Edits to a minibinder against a bacterial ribonuclease domain

The site posed a problem of charge. It was crowded with arginines, whose long side chains can take part in salt bridges, hydrogen bonds and nonpolar contacts, yet acidic and aromatic residues lay among them. The target was a ribonuclease domain-containing protein from the Terrabacteria group, possibly a single domain of it, and the binder had 82 residues. All structures and binding outcomes described here were predicted by computer, and none was measured.

Target sequence: MPIDEERALLDSLKHVDDGTIPNGNLSRRWAIPFRNRYGDLPSGSYREYRVAPPLGITNAGPRRIVKNIDTGEVYYTWTHYEDAGEPAFVRIR

Starting binder: MITIVAKVMQIKEEGDNLIIFLEDKNGKKYEFVVDVKEKNPYINVDEIEQSKKEVDDGEPELPSVEVTVDDNGKLKRFDSLD

Modelled complex:
């Protein structure tokens, strides 16, 4: 994982773990419902959290944390939930 | 393909379709339909639904988006600028 992506992930993950809300643009779409519409994750209740986009990106970008609020399991995606030849999500906790 | 930067003015849910009404800085209005059954990694339906909630709740700042549309007028990407 690139160092800038790892730092961005860890920054957001700290807020997820602490139950706090980051400042700025990340807060606007923080802890929104993730419906798991396509069944990429096990059944459960999920919340989606933003991770800072790659440098040079002017939109929110693809990086998200998805947490199962029933179990505490935490997943990460960097490709808007799917890219050819890569898993949609990686479990990080 | 063309890219449009706009504000989300309204989103209607009609069955499996989300109907997205946009307005650009020049006042031009656009309408796009997203079929939520069609998996597209460049269209995050949960963020579209959050945009709908923000508009319905009367949030003071309308969602800003950058959308990409093909030559047939079909929405291919929906990116938040917020």
């Amino acid at each position: 994982m690139p160092i800038d992506e790892e730092r961005a992930l860890l920054d957001s993950l700290k807020h997820v773990d602490d139950g706090t809300i980051p400042n700025g643009n990340l807060s606007r779409r923080w802890a929104i419902p993730f419906r798991n519409r396509y069944g990429d994750l096990p059944s459960g209740s999920y919340r989606e959290y933003r991770v800072a986009p790659p440098l040079g990106i002017t939109n929110a970008g693809p990086r998200r944390i998805v947490k199962n609020i029933d179990t505490g399991e935490v997943y990460y995606t960097w490709t808007h939930y799917e890219d050819a030849g890569e898993p949609a999500f990686v479990r990080i906790r | 393909m063309i890219t449009i930067v706009a504000k989300v003015m309204q989103i209607k849910e009609e069955g499996d379709n989300l109907i997205i009404f946009l307005e650009d800085k020049n006042g031009k209005k656009y309408e796009f339909v997203v079929d939520v059954k069609e998996k597209n990694p460049y269209i995050n339906v949960d963020e579209i639904e959050q945009s709908k909630k923000e508009v319905d709740d009367g949030e003071p700042e309308l969602p800003s988006v950058e959308v990409t549309v093909d030559d047939n007028g079909k929405l291919k990407r929906f990116d938040s600028l917020d």

In the starting model, the binder's helix presented D46, E47, E49 and E54 to the target. A preceding loop lay against target Y38 and D40, and the binder's C-terminal end reached target R28, R50, N59 and A60. Every edit was made in the binder, and each mutant was compared with the reference, meaning the best design up to that point.

1. The edit E to P at position 47 made predicted affinity fall sharply. In the binder's helix, E47 had formed salt bridges with target R29, R50 and R64 and a backbone hydrogen bond to R29, while lying near the like-charged target E48. The mutant could not be placed on the target reliably. Proline has no polar side chain and no backbone NH, so it probably both abandoned this polar pocket and disturbed the helix. The starting design remained the reference.

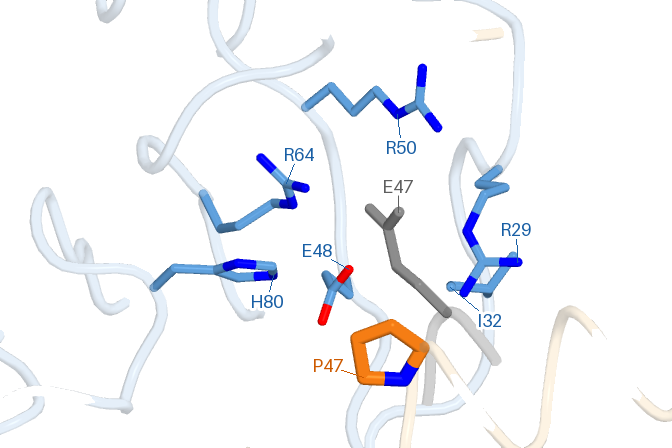
E to P at position 47 near target R29, E48, R50 and R64, with the old side chain in gray, the new one in orange and target residues in blue. Throughout, dashed lines are the polar contacts of just the one model drawn; some don't hold up in repeat predictions, and the text doesn't count them.

2. With E to Q at position 47 and S to G at position 51, predicted affinity was essentially unchanged. Q47 gave up the salt bridges, but rested against target R29 and I32 and hydrogen-bonded to target E48, the acid that E47 had faced unfavorably. Further along the helix, G51 lost the serine's hydrogen bond to target R29 and only grazed it. Gains and losses may have cancelled, but the pair showed that a charge at position 47 was dispensable in the model. Neither edit was kept.

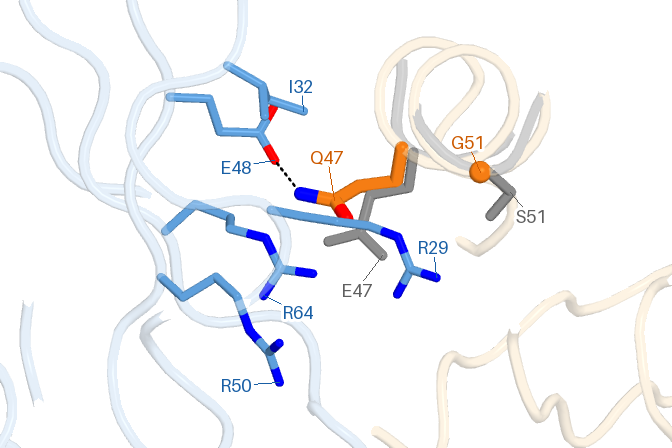
E to Q at position 47 and S to G at position 51, with target R29, I32, E48, R50 and R64.

3. Predicted affinity rose after F to V at position 32 and D to T at position 82. Position 32, in a strand, had no lasting contact with the target in either form. At the C terminus, T82 kept a backbone hydrogen bond to target R50 but lost the aspartate's salt bridge to target R28, which paired with binder E61 instead. These contacts did not clearly explain the gain, and the credit could not be divided between the edits. Both were carried into the new reference.

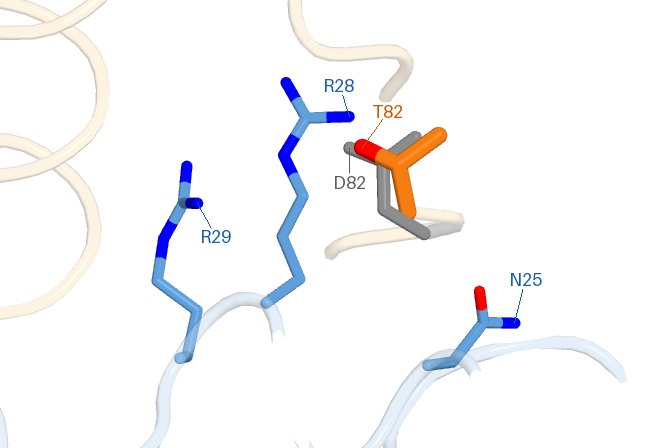
D to T at position 82, with target N25, R28 and R29.

4. Changing Q to A at position 50 left predicted affinity about level. This helix residue lay against target R29 and I32 before and after the edit, which suggested that the contact needed little more than the first carbon of the side chain. Binder E47 regained a salt bridge to target R29, without evident benefit. The reference kept Q50.

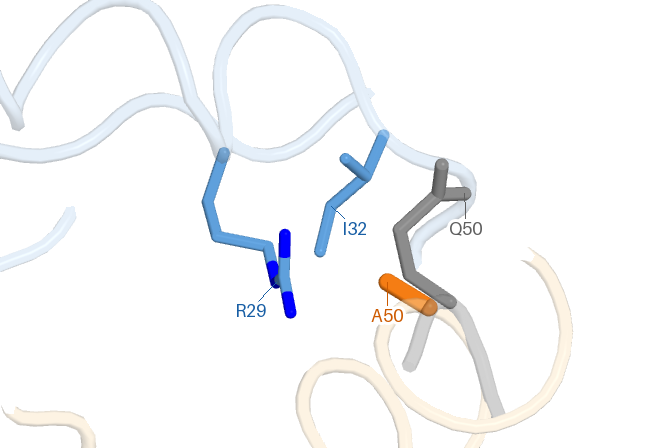
Q to A at position 50, with target R29 and I32.

5. For I to V at position 20, predicted affinity rose. Neither side chain at this strand position made a persistent contact with the target, and no contacts changed elsewhere, so the interface offered no explanation. Removing one carbon may have subtly altered the binder's own packing. V20 was carried forward.

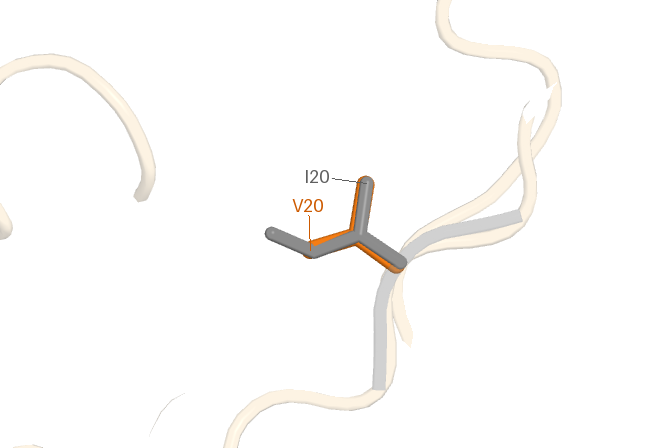
I to V at position 20, with no target residue near enough to be drawn.

6. Predicted affinity fell when Y was changed to G at position 42. The tyrosine, in the loop before the helix, had only brushed target H80 and E82, and glycine made no regular contact at all. So light a contact did not readily account for the loss. The ring may also have steadied the loop, whereas glycine allows a backbone much more freedom. Y42 was retained.

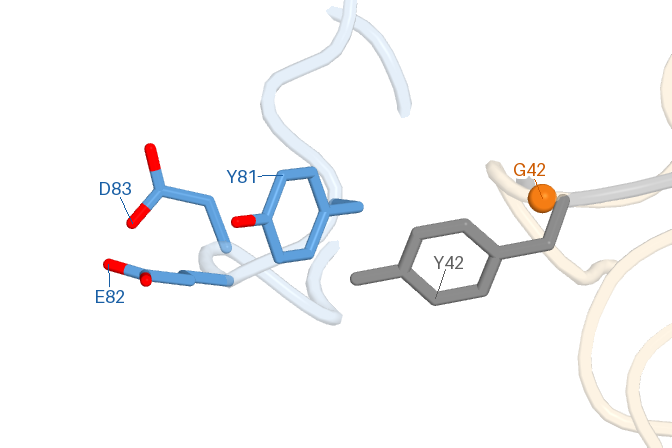
Y to G at position 42, with target Y81, E82 and D83.

7. A steep fall in predicted affinity followed E to L at position 49. From the helix, E49 had formed salt bridges with both R35 and R37 in a target loop, and without it the model found no dependable binding arrangement. Leucine suits a helix well, so the likelier cause was the replacement of a charge partner for two arginines by a nonpolar group. The reference was unchanged.

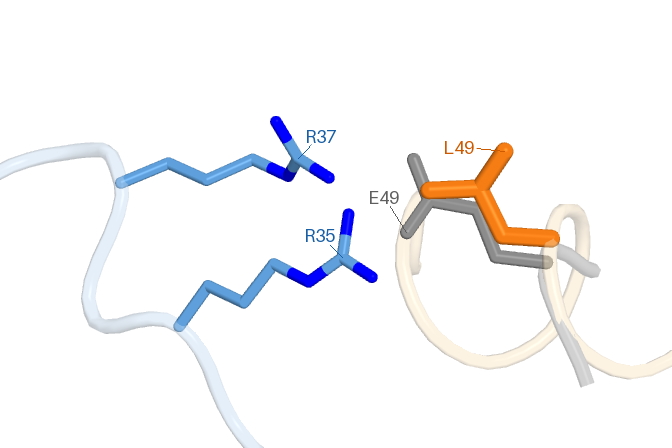
E to L at position 49, with target R35 and R37.

8. With S to M at position 51, predicted affinity rose. The serine had hydrogen-bonded to target R29, whereas the methionine lay against that residue. A flexible nonpolar side chain can cover an arginine's hydrocarbon stem, and methionine also favors a helix more than serine does, so either property may have helped. Contacts with target R28 shifted too, as binder E54 lost its salt bridge and T82 moved into contact. This mutant became the reference.

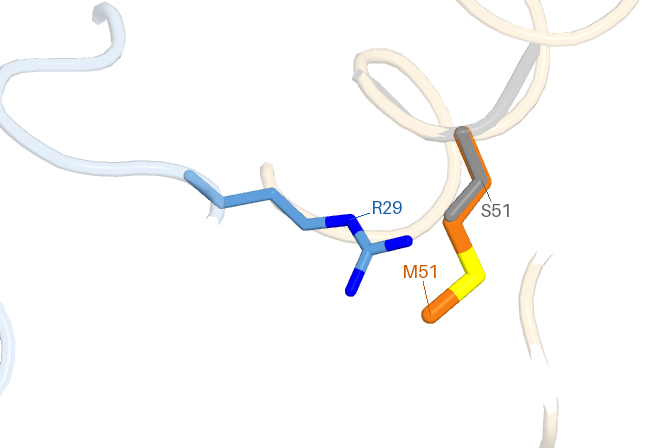
S to M at position 51, with target R29.

9. This mutant combined K to I at position 39, M to S at position 51, E to Q at position 66 and T to I at position 82, and its predicted affinity fell sharply. No trustworthy complex was obtained. In the reference, K39 had rested on target Y38 and paired with target D40, M51 had covered target R29, E66 had grazed target N59, and T82 had contacted target R28 and R50. Undoing the methionine gain and removing the lysine's charge were plausible causes, although no edit was isolated. All four were discarded.

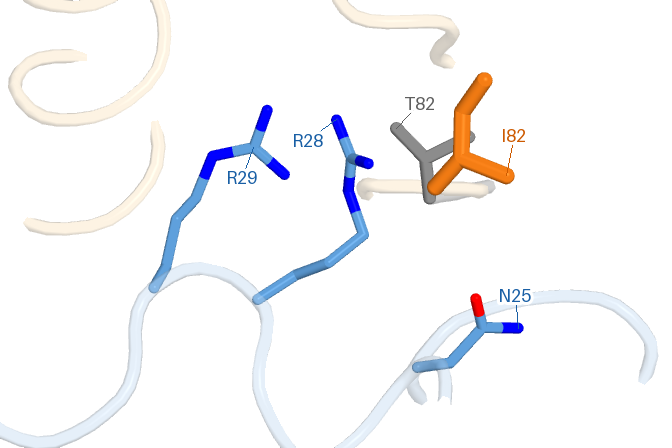
T to I at position 82, with the mutant laid onto the reference's pose beside target N25, R28 and R29.

10. The edits were E to Q at position 38, Y to E at position 42, E to Q at position 54 and E to D at position 61, and together they made predicted affinity fall. Position 38 stayed at the fringe of target Y38, and D61 preserved the salt bridge to target R28. E42 lost the tyrosine's contact with target H80, while Q54 exchanged a salt bridge to target R29 for hydrogen bonds to R29 and the R28 backbone. The lost ring and the lost charge at position 54 were the likeliest causes. None of the edits was kept.

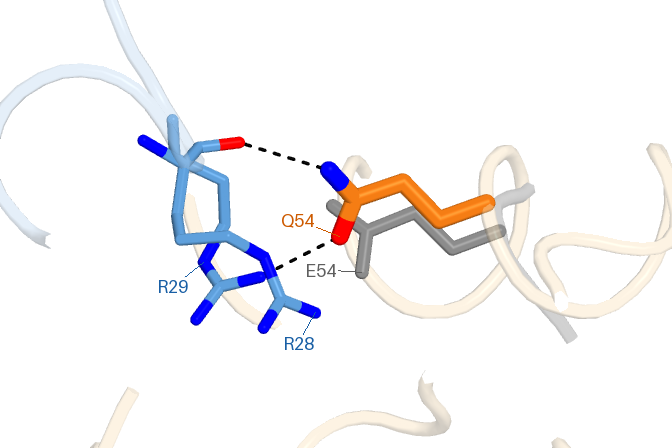
E to Q at position 54, with target R28 and R29.

11. When E to Q at position 54 was made alone, predicted affinity also fell. The helix residue still reached target R29, but through a neutral hydrogen bond in place of a salt bridge. Because the two side chains have almost the same shape, the charge itself appeared to matter, and this edit could have explained at least part of the preceding loss. E54 stayed.

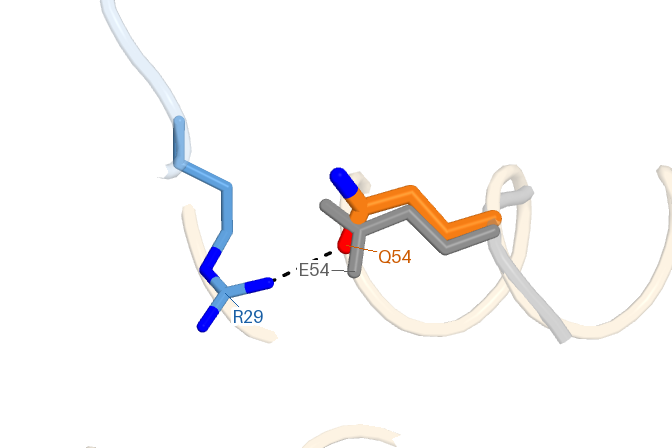
E to Q at position 54 as a single edit, with target R29.

12. Predicted affinity fell with K to N at position 39. The asparagine still lay against target Y38, but it was shorter and neutral, and the salt bridge to target D40 disappeared. A new backbone hydrogen bond from binder E38 to target Y38 did not make up for it. This loop position therefore seemed to need a positive charge, despite the many arginines on the target. The reference kept K39.

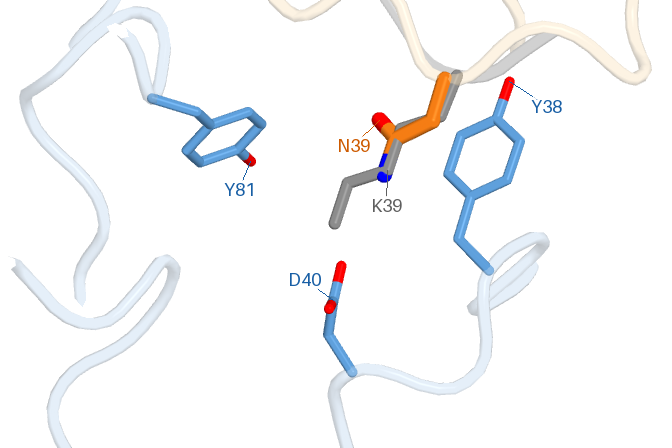
K to N at position 39, with target Y38, D40 and Y81.

13. Four edits, K to I at position 39, M to Q at position 51, R to W at position 77 and S to E at position 80, produced a large fall in predicted affinity. I39 touched target Y38 but could not pair with D40, and Q51 scarcely reached target R29. In the C-terminal strand, W77 gained a contact with target N59, and E80 formed salt bridges to target R28, R29 and R50, while binder T82 lost its hold on R28 and R50. The new salt bridges were evidently not enough, although individual effects remained unresolved. The mutant was set aside.

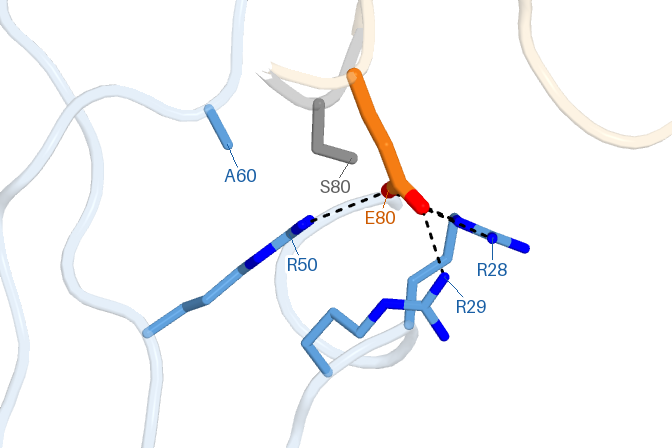
S to E at position 80, with target R28, R29, R50 and A60.

14. Predicted affinity fell steeply for P to D at position 41, E to D at position 47, Q to M at position 50 and D to E at position 79. The model could not settle on a complex, so only the old contacts were informative. P41 had lain against target E82, where an aspartate might be repelled, and E47 had reached target R50 and R64, which a shorter acid might miss. Q50 had touched target R29 and I32, and D79 had touched target N59. No single edit could be blamed, and the reference stood.

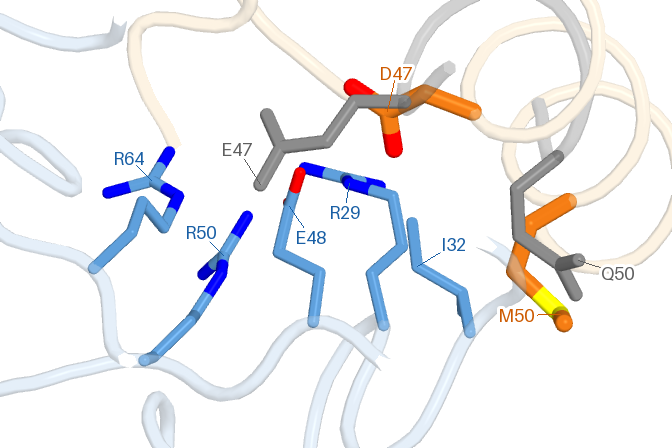
E to D at position 47 and Q to M at position 50, with target R29, I32, E48, R50 and R64.

15. Pairing P to V at position 41 with Q to A at position 50 made predicted affinity rise. V41 left target E82 and only brushed D83, while A50 kept the contacts with target R29 and I32. Elsewhere, binder E54 recovered its salt bridge to target R28, and S80 lost hydrogen bonds to target R29 and R50. The alanine had been neutral by itself in mutant 4, but on an earlier reference, so the gain could not safely be assigned to the valine. Both edits were carried forward.

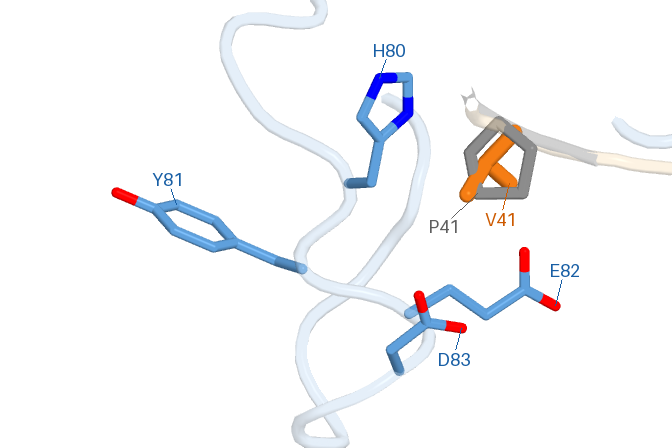
P to V at position 41, with target H80, Y81, E82 and D83.

16. Restoring two starting residues, V to P at position 41 and T to D at position 82, left predicted affinity much the same. P41 lay against target H80, and D82 added salt bridges to target R28 and R29 while keeping the backbone hydrogen bonds to R29 and R50. Unless the two edits offset each other, neither position was decisive in this setting. The reference kept V41 and T82.

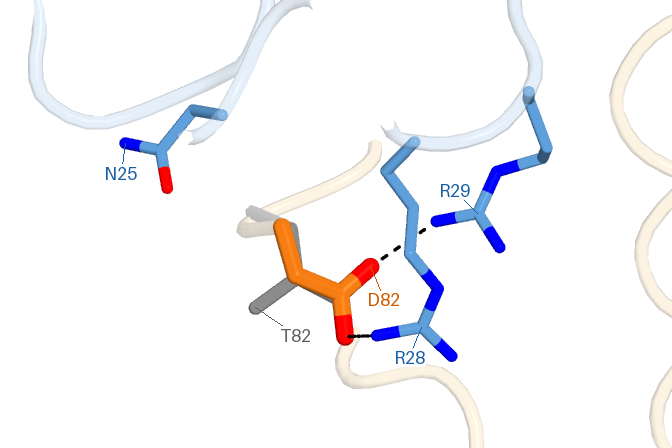
T to D at position 82, with target N25, R28 and R29.

17. With K to R at position 39, N to D at position 44, E to Q at position 47 and L to F at position 81, predicted affinity rose. R39 preserved both the contact with target Y38 and the salt bridge to D40. D44 gave up a hydrogen bond to target E48 and now faced it with a like charge, but gained a salt bridge to target R64. Q47 lost its salt bridges, hydrogen-bonded to target R29 and E48, and nestled against R29, I32 and R50. F81 moved off target N59 and only skimmed N25 and R50. Shifting the acid from position 47 to 44 may have kept R64 paired while giving E48 a neutral partner at 47, though no edit was tested alone. All four were kept.

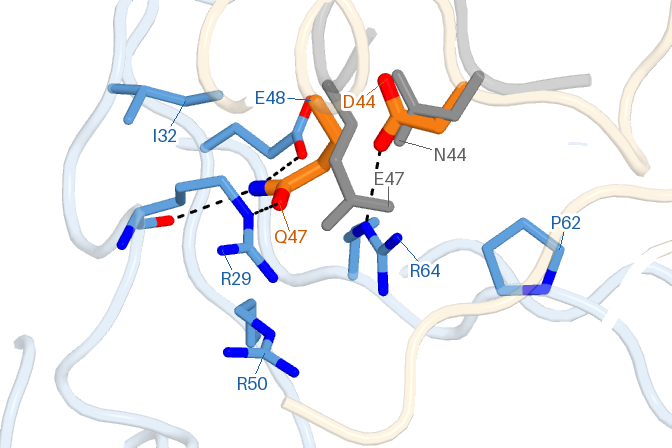
E to Q at position 47 and N to D at position 44, with target R29, I32, E48, R50, P62 and R64.

Mutant 17 was the best design overall. Its predicted affinity was far above that of the starting binder, and its interface was modelled with confidence.

Final binder: MITIVAKVMQIKEEGDNLIVFLEDKNGKKYEVVVDVKERNVYIDVDQIEAMKKEVDDGEPELPSVEVTVDDNGKLKRFDSFT

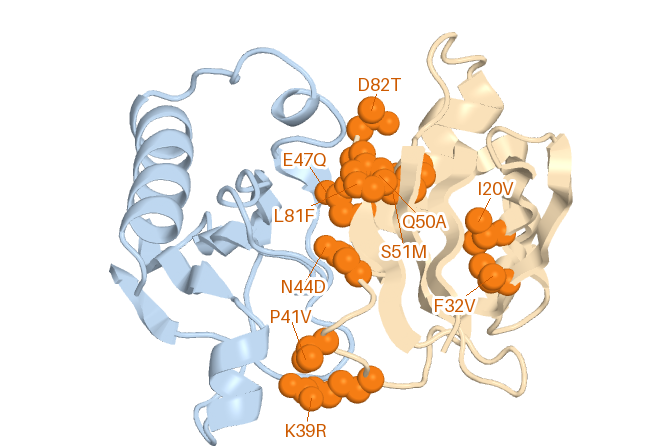
The whole final complex, with the target in pale blue, the binder in pale orange and side chains that differ from the start as orange spheres.

The predictions favored charges matched to particular partners. The clearest cases were binder E49 facing target R35 and R37, E54 facing target R28 and R29, and a long basic side chain at position 39 lying on target Y38 and reaching D40. D46 also held the target's F34 to R37 loop, but was never edited. Around target R29 and I32, the model favored methionine at position 51 and accepted alanine at position 50. In the mixed-charge pocket of target E48, R50 and R64, it accepted glutamate or glutamine at position 47, and the best design combined glutamine with D44. Tyrosine was preferred at position 42, and valine at position 20 helped without touching the target. The predictions argued against proline at position 47, glycine at position 42 and removal of the charges at positions 39, 49 and 54, and they gave no sign that extra salt bridges from the C-terminal end were enough to improve a design.